# Reading a minibinder's interface with a UBP-type domain

The starting design is a helical minibinder of 89 residues, set against a bacterial UBP-type domain-containing protein. Its structures and the effects described here all come from prediction, with no binding measured.

Target sequence: MATECKHIEQAGNPEPRTNGCEECLKMGAQWVHLRRCLECGHVGCCDSSPNKHATKHFHQTKHPVVQSFEPGETWVWCFEDRIFMEDRPEQGDSARI

Starting design: SLKAHIEIAANQAKERMNIYKKNNGKEDSKVDADKVAEKLKKADSAEEFVSLLTDAIDELIAGDPESDGLRSDFAPAILRVKKAARENS

Predicted structure:
């Protein structure tokens, strides 16, 4: 079966909507680590956090790909295919010119 | 060395398991983070490390759909070991 993840290949690079977990900021809750949604820029807390807002956002919107929003981290995660990559892929054919 | 990076990654994984367990009321889980870390430290390859950690995470989740993204919390540990294995080959 194919193992290549089209969701990561097609992911964007939107600006983060907040500088912290969006939902936690509104409710006064704490988070452990942050993820940025590569479809819409939602910033949500990780599954080690009490509220798991990044996973909840995936279930609510079906936006499949997040990037770590922690300093020095570039890895991406696809909820649909349950795979990591070290970074977003290049968004064009620049290597072919 | 690969062994040194495995020790660092195993300790990181233990810390993250304990944070998850505390925040999700799973302190009484059969998955013992200390025992998992000791098992991880004995891994001889990146593939073995990832397999052992994945099995522990899957047991810890116990099929909870609210924890579908938990594996990603271990990406720093997994990627550290994979990178070290590439550089030591």
């Amino acid at each position: 079966m194919a193992t290549e993840c089209k969701h990561i290949e097609q992911a964007g690079n939107p600006e983060p909507r907040t500088n912290g977990c969006e939902e936690c900021l509104k409710m006064g809750a704490q988070w452990v680590h942050l993820r940025r949604c590569l479809e819409c820029g939602h910033v949500g807390c990780c599954d080690s956090s009490p509220n798991k807002h990044a996973t909840k956002h995936f279930h609510q919107t079906k936006h499949p790909v997040v990037q770590s929003f922690e300093p020095g981290e570039t890895w991406v995660w696809c909820f649909e295919d349950r795979i990591f990559m070290e970074d977003r892929p290049e968004q064009g054919d620049s290597a072919r010119i | 060395s690969l062994k040194a990076h495995i020790e660092i990654a195993a300790n990181q994984a233990k810390e993250r398991m304990n944070i998850y367990k505390k925040n999700n009321g799973k302190e009484d889980s059969k998955v013992d983070a200390d025992k998992v870390a000791e098992k991880l430290k004995k891994a001889d390859s990146a593939e073995e490390f990832v397999s052992l950690l994945t099995d522990a995470i899957d047991e810890l989740i116990a099929g909870d759909p609210e924890s579908d993204g938990l594996r990603s919390d271990f990406a720093p540990a997994i990627l550290r070991v994979k990178k070290a294995a590439r550089e030591n080959s």

The binder's helix 1 lies against the target's V32, H33 and the loop from S48 to K52. Helix 4 runs from the target's D47 and H59 across W77, W75 and F84 to E86, with binder D73 forming a salt bridge to target R35. Every substitution below is in the binder and is made on the template, meaning the best design so far.

## 1. R86S

Is binding to the target preserved, improved, or reduced following R86S?

Prediction: Reduced. Binder R86, late in helix 4, forms a salt bridge with target E86. Serine is short and uncharged and finds no lasting partner, which probably explains the loss. Binder R71 also leaves target W77.

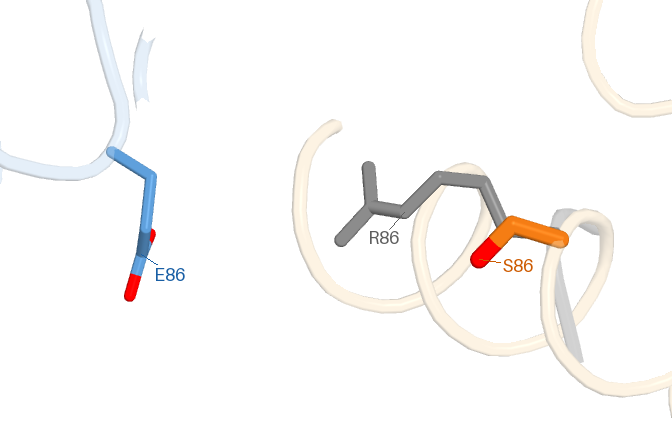
R86S beside target E86, with the old side chain in gray, the new one in orange and target residues in blue. The close-ups each come from a single predicted structure, whose polar contacts are dashed; only those that persist from model to model count as bonds in the text.

## 2. E66Y

What happens to affinity when E66Y is introduced?

Prediction: Affinity falls sharply. Both side chains at this loop position only graze the target near D47, K52 and T55. Binder D64 gains a salt bridge to target K52, but P65 and D68 lose their hydrogen bonds to target H59, and R71 leaves target W77. The bulky ring may unsettle the loop.

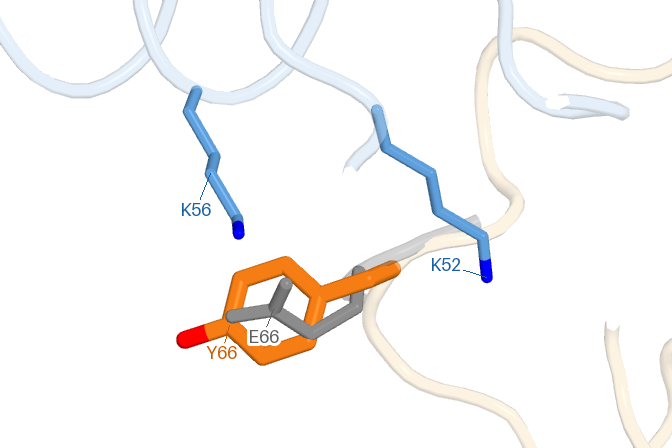
E66Y with target K52 and K56.

## 3. G69Y

Is the G69Y design better, worse, or the same as the template?

Prediction: About the same. Position 69, early in helix 4, keeps its backbone hydrogen bond to target D47, and the ring adds packing against T55, H59, W77, F79 and R82. Binder D68 gains a salt bridge to target R82, but the hydrogen bonds to H59 and binder R71's contact with W77 disappear. Gains and losses may cancel.

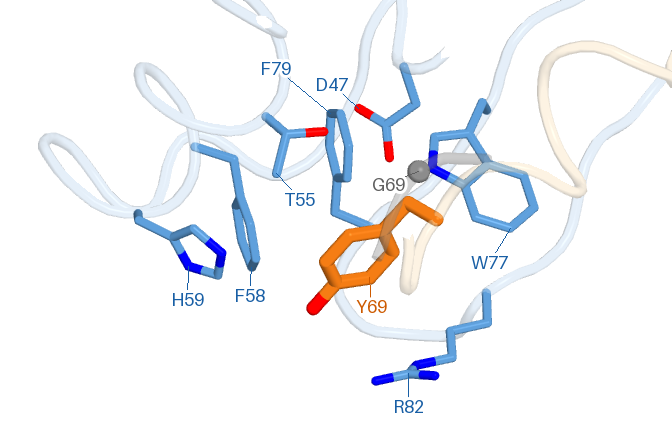
G69Y among target D47, T55, F58, H59, W77, F79 and R82.

## 4. N24H

Would N24H be a gain or a loss for binding?

Prediction: A gain. In helix 1, N24 hydrogen-bonds to target K52. Histidine instead bonds to the target backbone at D47 and S49 and rests against P50 and K52, while binder E66 gains a backbone hydrogen bond to K52. A ring that is both polar and flat seems to suit this loop, even though binder R71 now sits near the like-charged target R82. This design becomes the template.

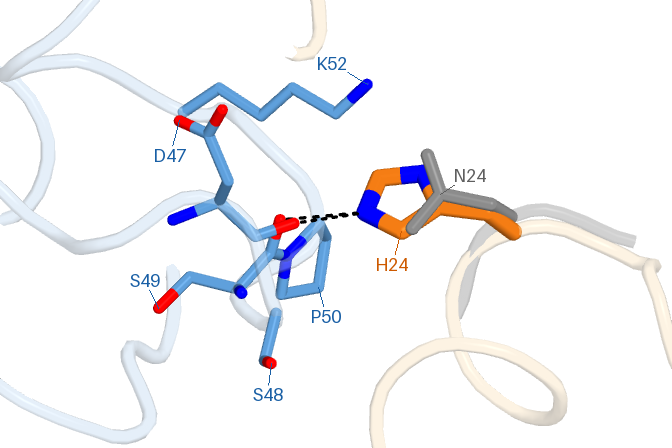
N24H with target D47, S48, S49, P50 and K52.

## 5. L79I

Does L79I preserve, improve, or reduce binding?

Prediction: Preserved. Leucine and isoleucine both lie against target W75, F84 and E86 from helix 4. This patch apparently accepts either hydrophobic shape, and the template keeps leucine.

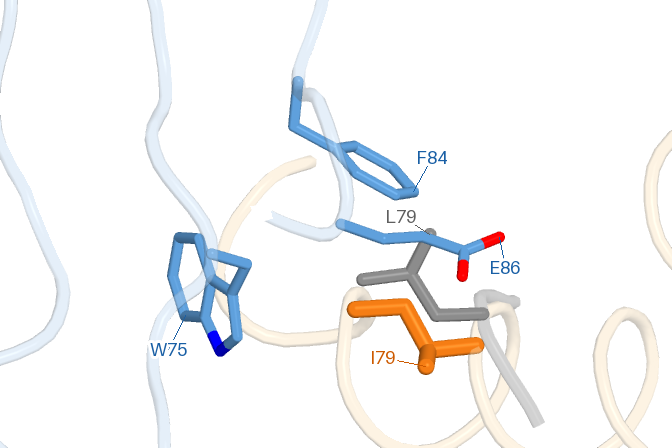
L79I with target W75, F84 and E86.

## 6. R16E/E66D/D68I/S72A

What happens to affinity when R16E/E66D/D68I/S72A is introduced?

Prediction: Affinity rises. In helix 1, R16 rests against target H33, whereas E16 hydrogen-bonds to H33 and S48. In helix 4, I68 trades aspartate's hydrogen bond to target H59 for packing against F58, F79 and R82, a plausible match for a largely aromatic patch. D66 keeps the backbone bond to target K52, and A72 still sits against W75 and W77.

Binder D73 also adds a bond to the target's D47 backbone, and the like-charge approach to R82 is gone. No single substitution can take the credit, and all four pass into the new template.

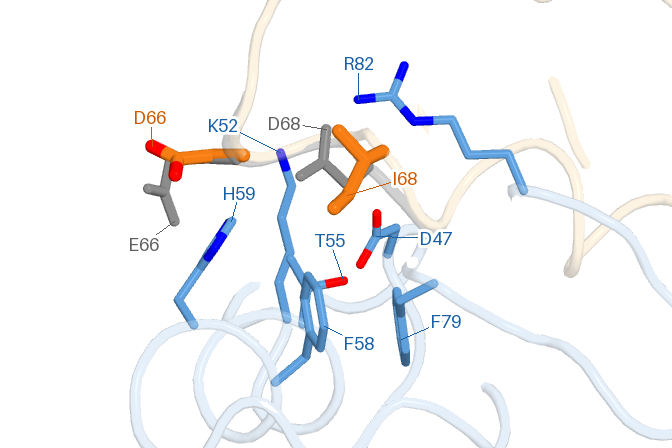
D68I and E66D with target D47, K52, T55, F58, H59, F79 and R82.

## 7. G69L

Is the G69L design better, worse, or the same as the template?

Prediction: Worse. Leucine keeps the backbone bond to target D47 and packs against D47, W77 and F79. Neighboring I68 gains contacts, but binder P65, D66 and D73 lose hydrogen bonds to target H59, K52 and D47, respectively. As with tyrosine on the earlier template, filling this space seems to cost contacts nearby.

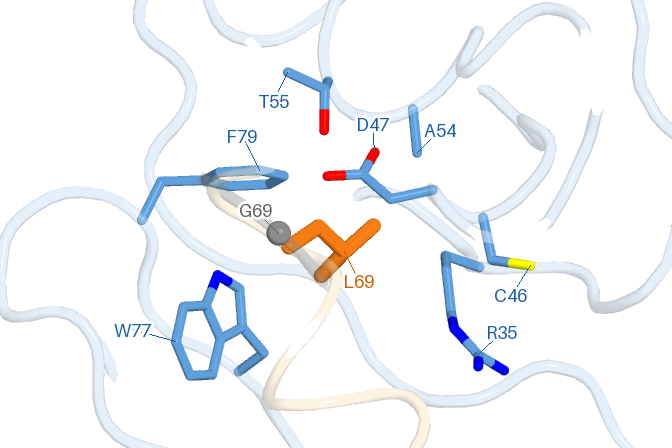
G69L with nearby target residues, including D47, T55, W77 and F79.

## 8. Q12E

Would Q12E be a gain or a loss for binding?

Prediction: Neither one. Neither side chain at this helix 1 position has a lasting contact with the target, so the added charge probably has little to act on.

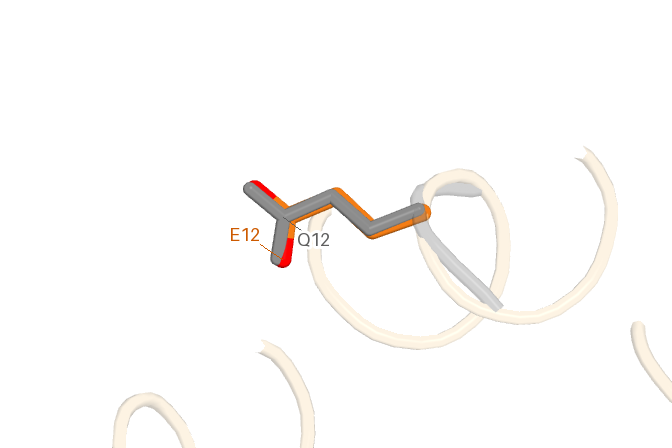
Q12E, with no target residue close enough to be drawn.

## 9. H24N/S51T/R71K/L79I

Is binding preserved, improved, or reduced following H24N/S51T/R71K/L79I?

Prediction: Preserved. Returning to N24 exchanges histidine's loop contacts for a hydrogen bond to target K52. Position 51 in helix 3 stays out of contact, K71 rests on target W77 as arginine does, and I79 keeps leucine's partners. Binder I68 gains contacts with target D47 and T55.

Histidine's earlier advantage may be offset here, or may matter less on this template. The template keeps H24.

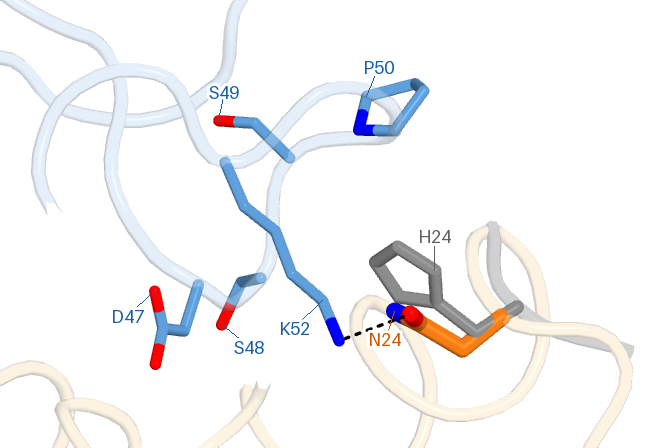
H24N with target D47, S48, S49, P50 and K52.

## 10. P65E

What happens to affinity when P65E is introduced?

Prediction: Affinity holds steady. This loop position keeps its backbone hydrogen bond to target H59, and glutamate adds a salt bridge to R82. Losing proline's rigidity may offset the new pairing.

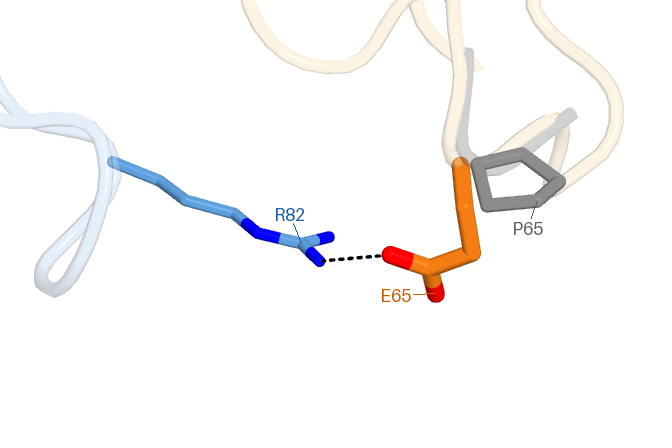
P65E with target R82.

## 11. K82L

Is the K82L design better, worse, or the same as the template?

Prediction: About the same. Although binder position 82 is in helix 4, neither lysine nor leucine holds a contact with the target.

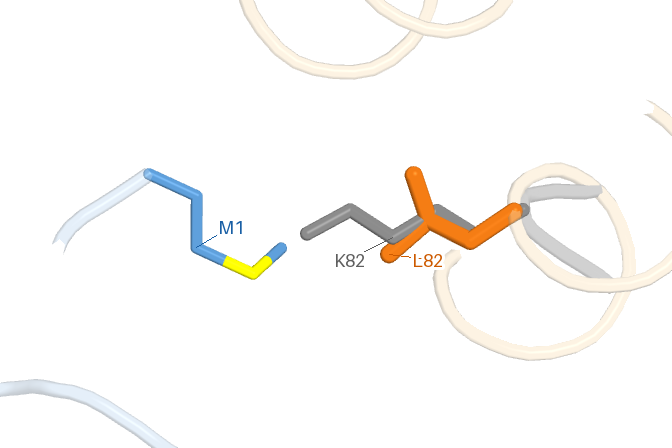
K82L with target M1.

## 12. Y20H/D64Y/L70A/R71F

Would Y20H/D64Y/L70A/R71F be a gain or a loss for binding?

Prediction: A large loss. H20 only brushes target S48, where tyrosine packs. Y64 gives up the salt bridge to target K52, and A70 keeps the backbone bond to D47 but lacks leucine's packing. F71 retains target W77 and adds R82.

Elsewhere, binder D73 gains packing on target D47, but P65, I68 and R86 lose their contacts with target H59, F58 and E86. The damage is widespread and cannot be assigned to one substitution.

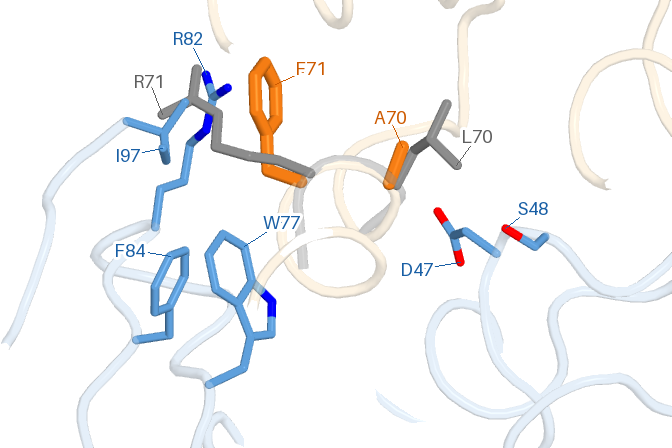
R71F and L70A with nearby target residues, including D47, S48, W77 and R82.

## 13. S67E

Does S67E preserve, improve, or reduce binding?

Prediction: Reduced. In the binder's loop, S67 hydrogen-bonds to target K52. Glutamate might seem a natural partner for lysine, but it loses that bond and only skims target D47, a like charge. Binder P65 also lets go of target H59, while I68 picks up T55. The short serine probably fits this spot better.

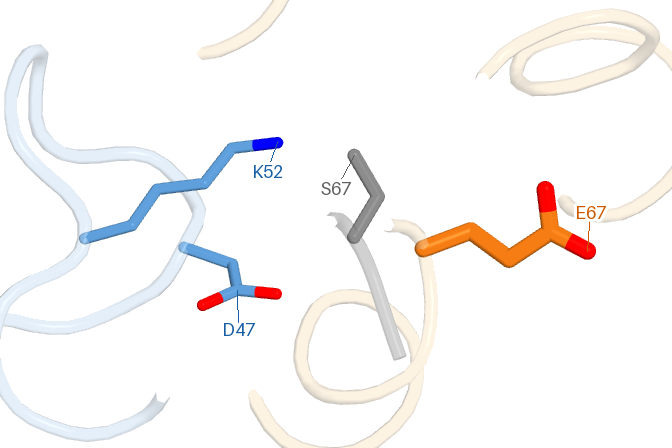
S67E with target D47 and K52.

## 14. Y20V/N23Y/L70F/D73S

What happens to affinity when Y20V/N23Y/L70F/D73S is introduced?

Prediction: Affinity falls steeply. V20 still touches target S48. Y23 gives up the bond to the S48 backbone and reaches Q30 and V32, while F70 keeps D47 and adds K52. S73 retains only a hydrogen bond to S48, losing aspartate's salt bridge to R35, packing on C46 and bonds to the target backbone.

Binder H24 and I68 gain contacts, but E16 and P65 lose their bonds to target H33 and H59. Removing D73's network is a plausible cause, though this design does not isolate it.

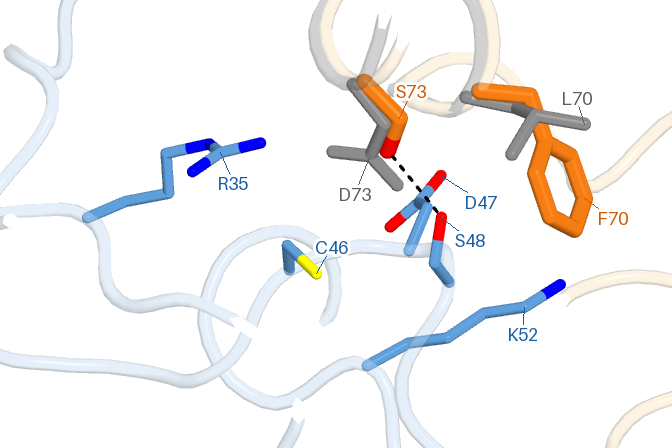
D73S and L70F with target R35, C46, D47, S48 and K52.

## 15. K83R

Is the K83R design better, worse, or the same as the template?

Prediction: About the same. In helix 4, K83 has no lasting partner, whereas arginine forms a salt bridge with target E86. Binder R86 already pairs with that glutamate, so another positive charge may add little.

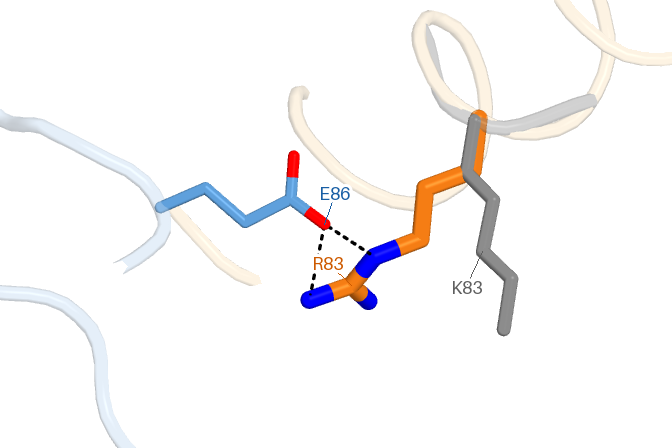
K83R with target E86.

## 16. Y20F/N23D/L70E/L79Q

Would Y20F/N23D/L70E/L79Q be a gain or a loss for binding?

Prediction: A large loss. The binder cannot be placed on the target with confidence, so its new contacts are unknown. In the template, Y20 and N23 meet target S48, L70 lies against D47, and L79 covers W75 and F84. Adding negative charge near D47 and making the aromatic patch's partner polar could both hurt, but these remain guesses.

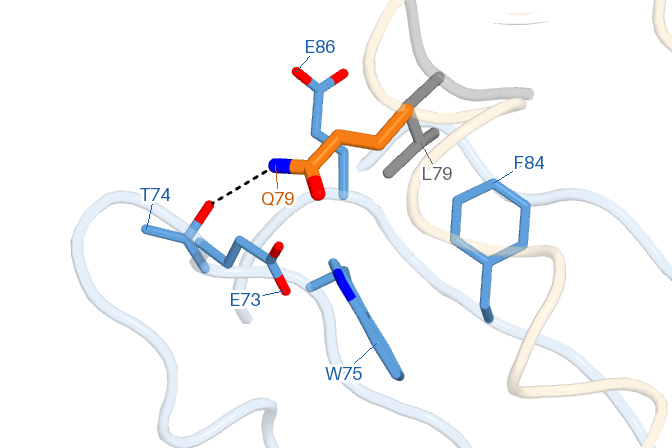
L79Q with target E73, T74, W75, F84 and E86.

## 17. L52I

Is binding preserved, improved, or reduced following L52I?

Prediction: Preserved. Binder position 52 lies in helix 3, and neither leucine nor the similar isoleucine engages the target. The template is unchanged.

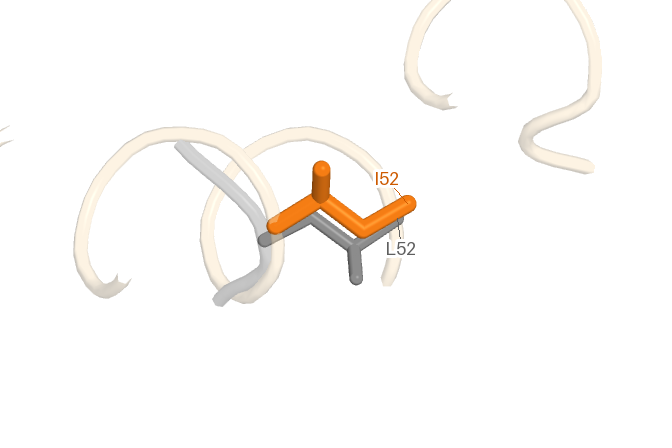
L52I, with no target residue near enough to be drawn.

## What this target wants from a binder

The best design is design 6, which carries R16E/N24H/E66D/D68I/S72A. It is predicted to bind better than the start, with a confidently modelled interface.

Final design: SLKAHIEIAANQAKEEMNIYKKNHGKEDSKVDADKVAEKLKKADSAEEFVSLLTDAIDELIAGDPDSIGLRADFAPAILRVKKAARENS

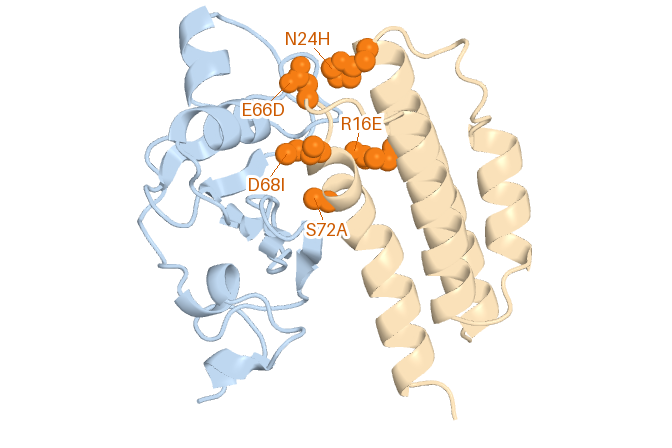
The final complex, with the target in pale blue, the binder in pale orange and side chains that differ from the start as orange spheres.

Around the target's loop from C46 to K52, the predictions favor well-placed hydrogen bonds backed by packing. The binder supplies N23, H24 and S67 for bonding, Y20 and L70 for packing, and D73, which also pairs with target R35. Binder E16 bonds to target H33 and S48, and D64 pairs with K52. Of the substitutions carried forward, only N24H improves the prediction in a design of its own.

Along the target's aromatic surface, the predictions favor mostly nonpolar side chains in helix 4. Binder I68 meets target F58 and F79, while A72, A75, P76, I78 and leucine or isoleucine at 79 cover W77, W75 and F84. Further along, binder R86 is worth keeping for its salt bridge to target E86.

The predictions argue against tyrosine at binder position 66, glutamate at 67 and leucine at 69, where glycine suffices. They also discourage changing positions 20 and 70 together with other interface residues. Extra salt bridges from 65 or 83 and substitutions away from the interface bring no predicted gain.